Editing an antibody Fv against a DUF3791 protein

The target is a DUF3791 domain-containing protein from Bacillota.

Target sequence: METLNYNFTDSQKESCAVSLMRDAVEELSLREGISYEDALLRFTSSKVYEALFDYDTGIWRESPDYLLNLYDYCIS

Starting Fv, with the heavy and light chains each numbered sequentially: VH: QVQLVQSGAEVKKPGASVKVSCKAFGYTFTDYVIHWVRQAPGQGLEWVGWILGHVNLSNYAQKFQGRVTMTRDTSISTAYMELSRLRSDDTAVYYCARVPLYKRAPKGFVYWGQGTMVTVSS VL: DIQMTQSPSSVSASVGDRVTIACRASQSISNNLNWYQQRPGKAPQLLIYAASKLGSGVPSRFSGSGSGTDFTLTINSLQPEDFATYYCQQLYGDTATFGGGTKLEIK

Predicted complex (target, then binder):
Amino acid sequence: METLNYNFTDSQKESCAVSLMRDAVEELSLREGISYEDALLRFTSSKVYEALFDYDTGIWRESPDYLLNLYDYCIS
Amino acid sequence: QVQLVQSGAEVKKPGASVKVSCKAFGYTFTDYVIHWVRQAPGQGLEWVGWILGHVNLSNYAQKFQGRVTMTRDTSISTAYMELSRLRSDDTAVYYCARVPLYKRAPKGFVYWGQGTMVTVSS
Amino acid sequence: DIQMTQSPSSVSASVGDRVTIACRASQSISNNLNWYQQRPGKAPQLLIYAASKLGSGVPSRFSGSGSGTDFTLTINSLQPEDFATYYCQQLYGDTATFGGGTKLEIK
């Protein structure tokens, strides 16, 4: 039984960040015409990956489109 | 109309800190990256770093790592740059400039603040 | 950080001349190279972005070329208003660095 007044835990933030990353990497893969594995390697090698899992940045709350825009800015 | 308005000139002694503000007008502050660039008298342009307008993420030139802190207050569309442990060679005009985070405009510094002169002297 | 080397540091030229300014990056930046013009006492103004694309309102006598590490700004038929200082800038990835500048002076 979950309470309605919980703040997000680190585990919940992690679950959001992982889901967000998966969606963004799928879009990157399709956009670039590369395998999911190759897109994931590109993303996890970036500073945006580190920022996503620094929960004080708040990126874990954002959309896959925002995350990809940030990734694109930092790479090109 | 898009405008970046910076705080006024500062005179500081060595060892002090300075905080320069850059207030944005005429655009959605959170869609952009704010860069800071300085120029010592008679010298070239030197990049200091950037901060996102939306989320709390920044990146600094290695030369300034440990002495510069960039912050923003989205409620008043304002970016800040604070430089600590000032020395005479930090004397410069400090500019802010914006770059779109989204690819809807050229990735370049089209709009600049007017500059803020910071003078460090004993 | 990516180093940007700009040459020459200054050039003297006459109205009507053609001037070429070079910029070299310490590593490949693809086409992520901008050029700026700065007049004394003013903030810089964007001339060229993405190595070769003209900024809004920039006269066609300005052109940019290059990719990878070597880039060039060319000014054809210099006008009196072109006597200023020019900077290249990489805006690749999560940093931005400038070349040392080229001061263009009237001969």

All structures and binding outcomes here come from computation, and none has been measured.

Round 1. Light Y92→D puts a short, acidic side chain in CDR-L3, where the tyrosine grazes target I75 and S76. As far as binding goes, the edit is predicted to be highly detrimental, and the starting design stays the incumbent. The variant has no reliable pose to inspect, but the ring may support the loop in a way aspartate cannot.

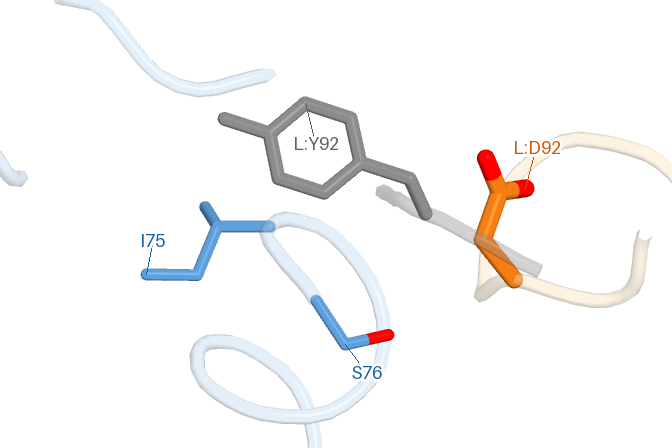
Light Y92→D beside target I75 and S76, with the old side chain in gray, the new one in orange and target residues in blue. Only one of the repeated predictions is pictured each time, with dashes for its possible hydrogen bonds; the text counts only contacts that most of the models share.

Round 2. Heavy L57→F enlarges a CDR-H2 residue that rests against target A51 and L70. The variant shows greatly improved predicted binding and becomes the incumbent. Phenylalanine keeps both contacts and also reaches target K47 and I59, so its broad ring probably fills this largely nonpolar patch more completely.

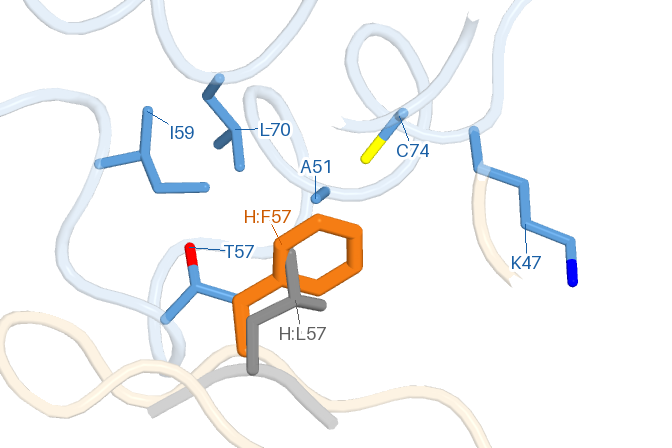
Heavy L57→F with target K47, A51, I59 and L70.

Round 3. Light L91→A trims a CDR-L3 leucine that only brushes target S76. If the edit goes ahead, the incumbent is expected to be outperformed, so the alanine is carried forward. Its own contact is just as faint, but heavy W50 now meets target Y73, and heavy R104 forms a salt bridge with target E32 while nearing the like-charged R31. Light Y92 loses its packing against target S76. The benefit looks indirect, perhaps because the neighboring loops have more room to settle.

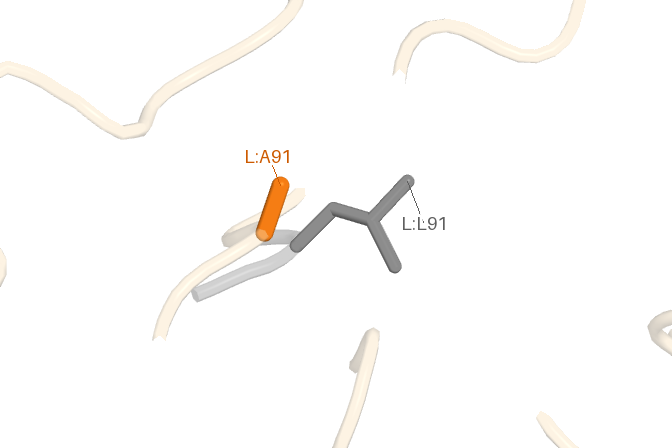
Light L91→A, with no target residue near enough to draw.

Round 4. Heavy V33→Y places a large aromatic in CDR-H1, where valine sits against target Y73. Computed binding strength seems far lower than for the incumbent, so valine stays. No dependable pose emerges, though a plausible explanation is that the space beside target Y73 cannot take a second ring at this position.

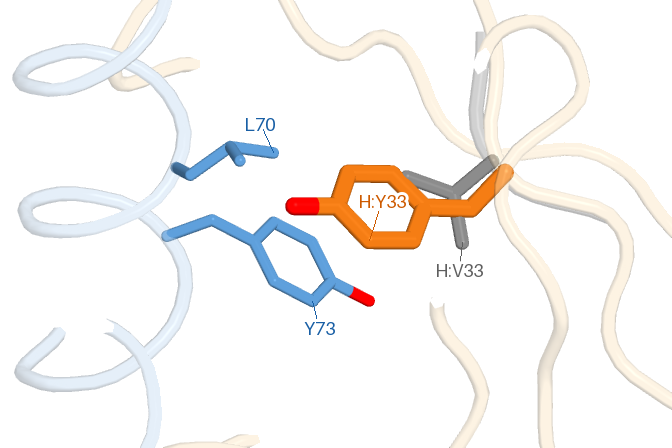
Heavy V33→Y with target L70 and Y73.

Round 5. Heavy Y102→F removes the hydroxyl from a CDR-H3 residue that skims target N69. Against the target, the variant is predicted to perform on par with the incumbent, which is retained. The ring still skims that asparagine, and heavy K107 adds packing against target S76. The hydroxyl appears to contribute little.

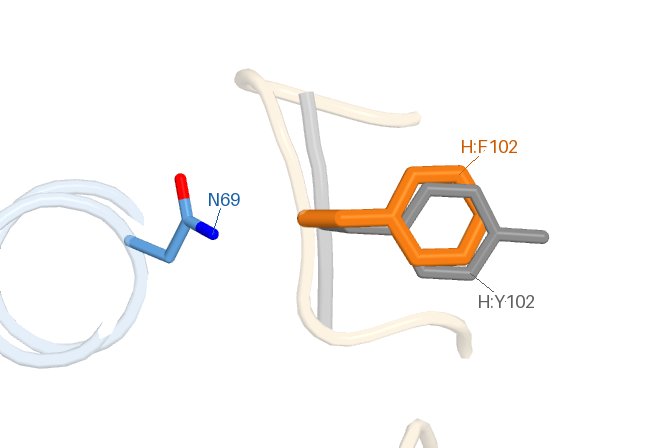
Heavy Y102→F next to target N69.

Round 6. Heavy F57→V shrinks the side chain lying across target K47, A51, I59 and L70. The modelled interaction loses a great deal of strength against the incumbent, and phenylalanine stays. The variant cannot be placed with confidence. Valine is hydrophobic too, but probably too short to span the patch.

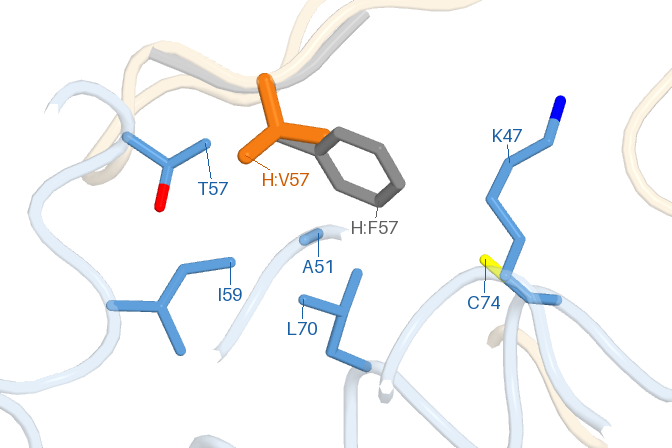
Heavy F57→V laid onto the earlier design's pose, with target K47, A51, I59 and L70.

Round 7. Heavy L52→Y changes a CDR-H2 leucine that leans on target L70. For predicted binding, the edit is strongly detrimental and is dropped. Tyrosine touches both L70 and Y73 on the target, but its neighbors shift: heavy F57 trades target L70 for V48 and C74, heavy W50 leaves target Y73, and heavy H54 stops packing against target E62. Although light D94 gains packing with target K47, the extra bulk seems to upset a close fit.

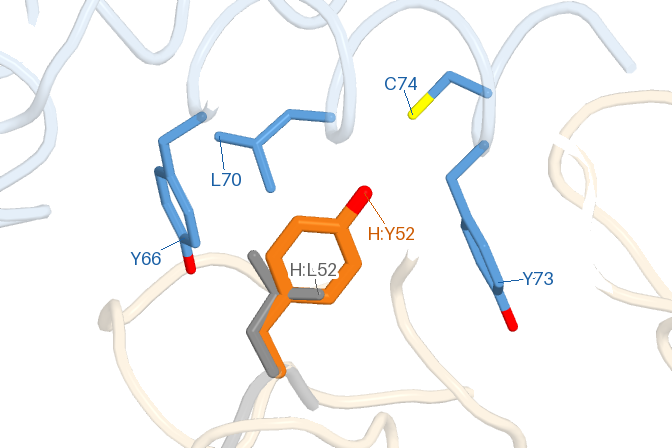
Heavy L52→Y with target Y66, L70, Y73 and C74.

Round 8. Heavy R104→Y replaces a CDR-H3 arginine that forms salt bridges with target E32 and D72, close to target R31. The variant shows reduced binding in the prediction, so arginine remains. Tyrosine makes only glancing contact with target R31 and E32, heavy L101 loses target L70, and heavy K103 approaches the positive target R31. Pairing with the two acids probably outweighs the repulsion that arginine has to accept.

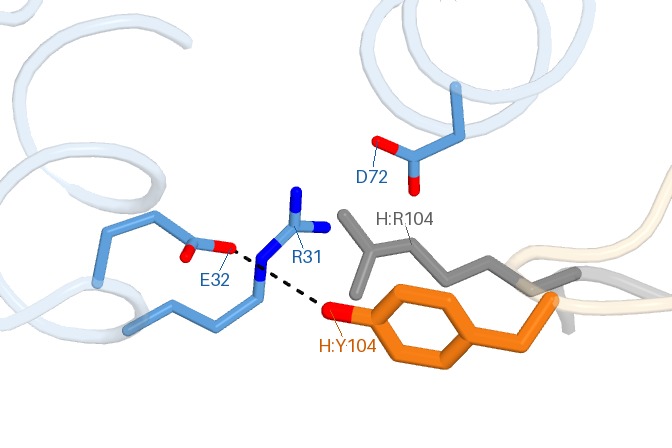
Heavy R104→Y with target R31, E32 and D72.

Round 9. Heavy F57→S substitutes a small polar residue for the ring covering target K47, A51, I59 and L70. If this edit is made, the incumbent is expected to be by far the better binder, so it stands. There is no trustworthy pose, but serine presumably offers too little nonpolar surface to replace the ring.

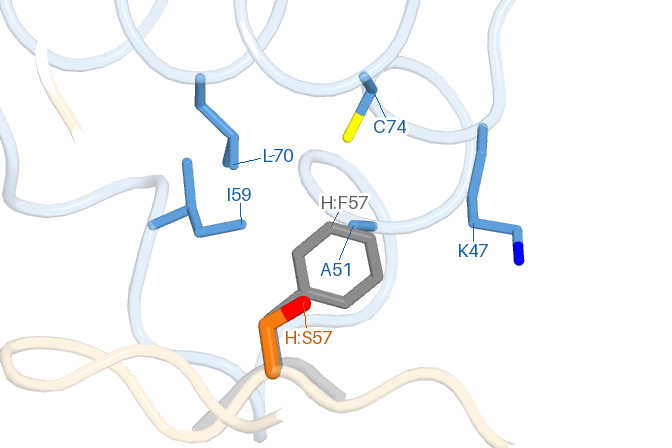
Heavy F57→S overlaid on the earlier design's pose, with target K47, A51, I59 and L70.

Round 10. Heavy K107→R keeps the charge of a CDR-H3 lysine that lies against target Y73 and hydrogen-bonds to the backbone of target Y73 and S76. Predicted binding strength comes out lower than for the incumbent, and lysine is kept. Arginine still lies against the tyrosine, but bonds to the target backbone at D72 and Y73. Heavy V99 loses target Y73, and heavy R104 loses its bridge to target E32, suggesting that the wider tip disturbs the loop.

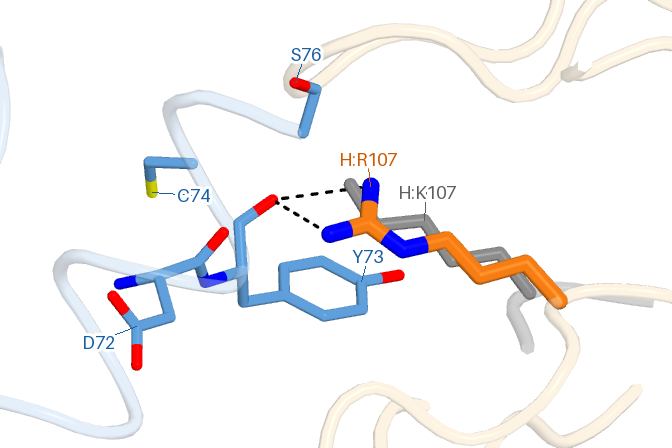
Heavy K107→R with target D72, Y73, C74 and S76.

Round 11. Heavy N56→R alters a CDR-H2 residue that touches target T57 and shares a backbone-to-backbone hydrogen bond with it. Against the target, the modelled variant performs about as well as the incumbent, which holds its place. Both contacts survive, likely because a bond between backbones asks little of the side chain.

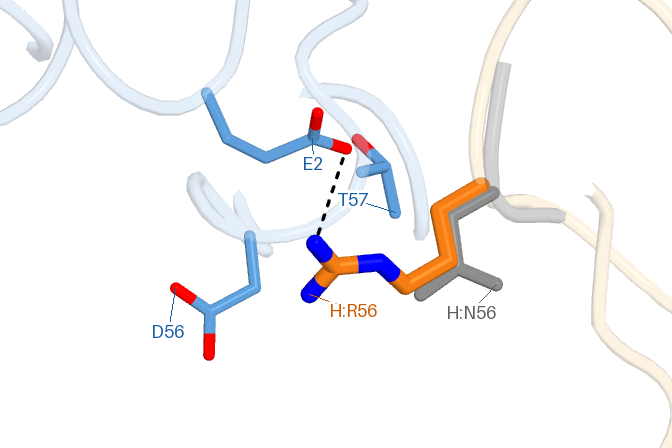
Heavy N56→R with target E2, D56 and T57.

Round 12. Light G93→R adds a long side chain in CDR-L3, where glycine lightly brushes target Y73 through S76. The computed interaction roughly keeps the strength of the incumbent, and the edit is not adopted. Arginine packs against target I75, and its backbone bonds to that of target S76. These added contacts do not explain the level result.

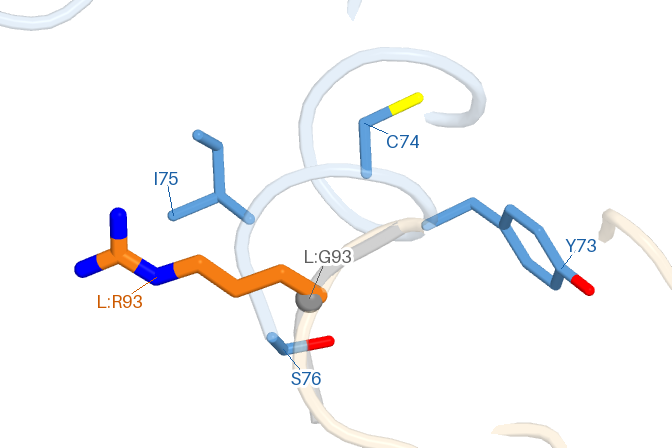
Light G93→R with target Y73, C74, I75 and S76.

Round 13. Heavy K107→V puts a short, branched residue in place of the lysine that reaches the backbone of target Y73 and S76. As far as predicted binding goes, the edit is severely detrimental, and the incumbent stays. Valine makes no lasting contact with the target, probably because it has neither the reach nor a side-chain hydrogen bond donor.

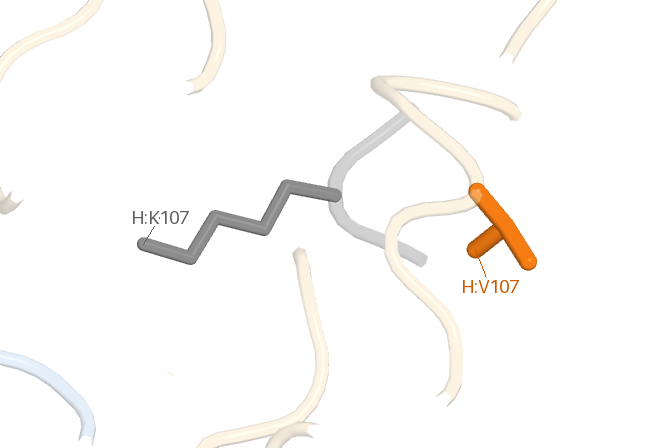
Heavy K107→V, with the old binder laid onto the new pose and no target residue near enough to draw.

Round 14. Heavy K107→S exchanges the same lysine, with its bonds to target Y73 and S76, for a small polar residue. The variant shows reduced computed binding and is set aside. Serine has no consistent target contact, and heavy R104 loses its bridge to target E32 and its packing against D72. Heavy Y102 and light D94 gain packing with target N69 and K47, respectively. Serine costs less than valine, perhaps because the loop accommodates it more easily, but it also seems too short.

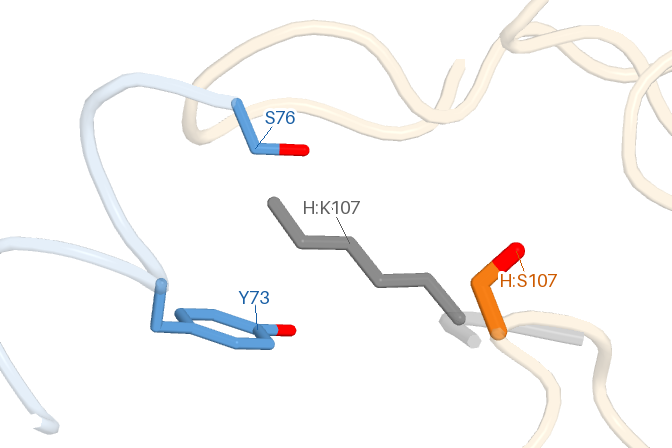
Heavy K107→S with target Y73 and S76.

Round 15. Heavy H35→Y enlarges a CDR-H1 residue that hydrogen-bonds to target Y73. If the edit goes ahead, the incumbent is predicted to be the better binder, so histidine stays. Tyrosine makes that bond too, and heavy F57 gains target C74. However, heavy W50 loses target Y73, while heavy R104 gives up its bridge to target E32 and its packing against D72. The longer side chain may keep its bond by nudging the target out of position.

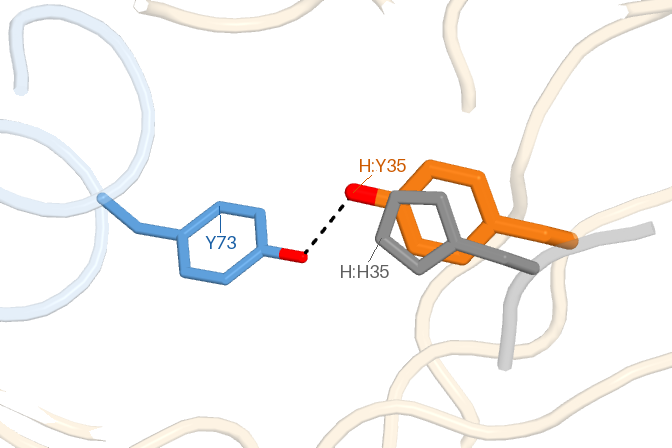
Heavy H35→Y beside target Y73.

Round 16. Heavy F57→Q brings a flexible amide to the spot where the ring meets target K47, A51, I59 and L70. The predicted interaction loses much of its strength relative to the incumbent, and the edit is discarded. No convincing pose is found. Glutamine is longer than valine or serine, which suggests that the patch needs nonpolar bulk as well as reach.

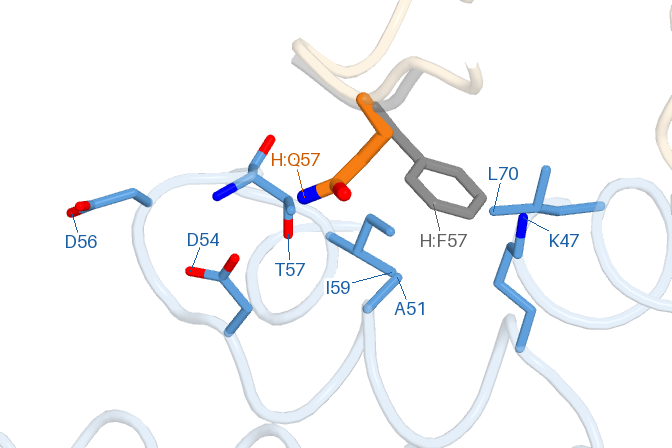
Heavy F57→Q laid onto the earlier design's pose, with target K47, A51, I59 and L70.

Round 17. Heavy H54→G removes a CDR-H2 side chain that hydrogen-bonds to target E62 and rests against both E62 and Y66. Against the target, the variant is predicted to perform better than the incumbent, and it takes over. Glycine hardly touches either residue, so contacts do not account for the gain. It may let the loop turn with less strain.

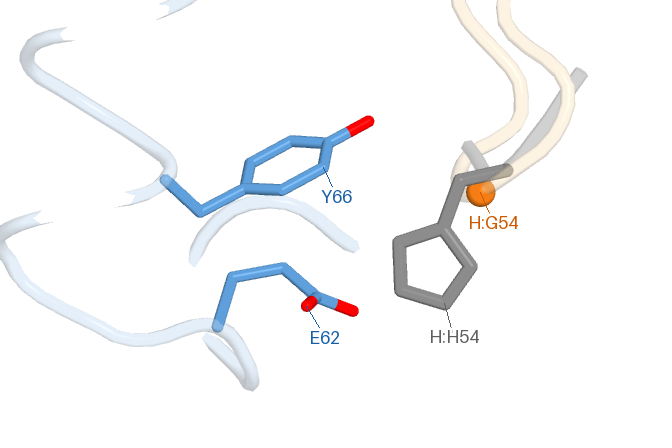
Heavy H54→G with target E62 and Y66.

Round 18. Heavy L101→H introduces a polar ring in CDR-H3, where leucine nestles among target Y66, N69, L70 and Y73. The modelled interaction is far weaker than the incumbent's, so leucine stays. Histidine keeps the two target tyrosines but loses N69 and L70, probably because its shape and polarity fit this mostly hydrophobic helix face poorly.

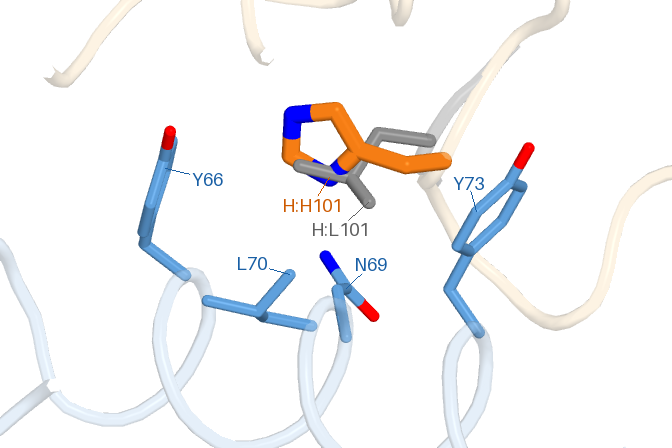
Heavy L101→H with target Y66, N69, L70 and Y73.

The best design overall carries heavy L57→F, heavy H54→G and light L91→A. It is predicted to bind far better than the start, with a confidently modelled interface.

Final sequence: VH: QVQLVQSGAEVKKPGASVKVSCKAFGYTFTDYVIHWVRQAPGQGLEWVGWILGGVNFSNYAQKFQGRVTMTRDTSISTAYMELSRLRSDDTAVYYCARVPLYKRAPKGFVYWGQGTMVTVSS VL: DIQMTQSPSSVSASVGDRVTIACRASQSISNNLNWYQQRPGKAPQLLIYAASKLGSGVPSRFSGSGSGTDFTLTINSLQPEDFATYYCQQAYGDTATFGGGTKLEIK

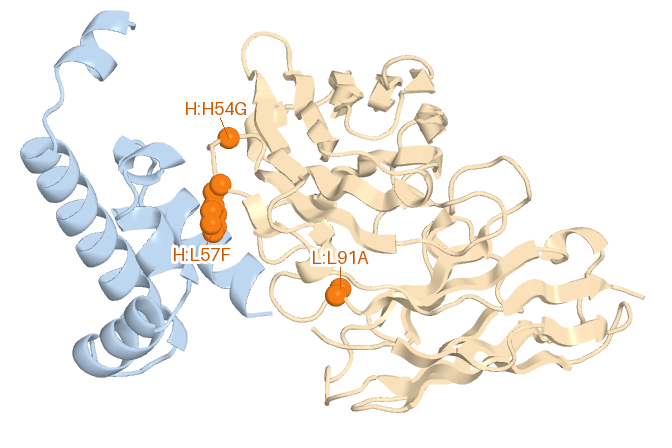
The whole final complex, with the target in pale blue, the binder in pale orange and side chains that differ from the start as orange spheres.

The predictions favor a binder whose heavy chain covers the target helix face bearing Y66, L70, Y73 and C74, along with the adjoining patch at K47, A51 and I59. That patch prefers a large hydrophobic ring at heavy 57, where phenylalanine far outranks leucine, valine, serine and glutamine. The helix face prefers compact nonpolar side chains at heavy V33, L52 and L101, with heavy H35 hydrogen-bonding to target Y73. Heavy W50, V55 and V99 add packing, though no edit tests them.

Among the charged positions, the predictions favor arginine at heavy 104 to pair with target E32 and D72, and lysine specifically at heavy 107 to reach the backbone of target Y73. Light D94, also untested, forms a salt bridge with target K47. Small residues do better at heavy 54 and light 91, while heavy 56, heavy 102 and light 93 each tolerate the one substitution tried. The changes to avoid are tyrosine at heavy 33, 35 or 52, a polar residue at heavy 57 or 101, aspartate at light 92, and the loss of either heavy R104 or heavy K107.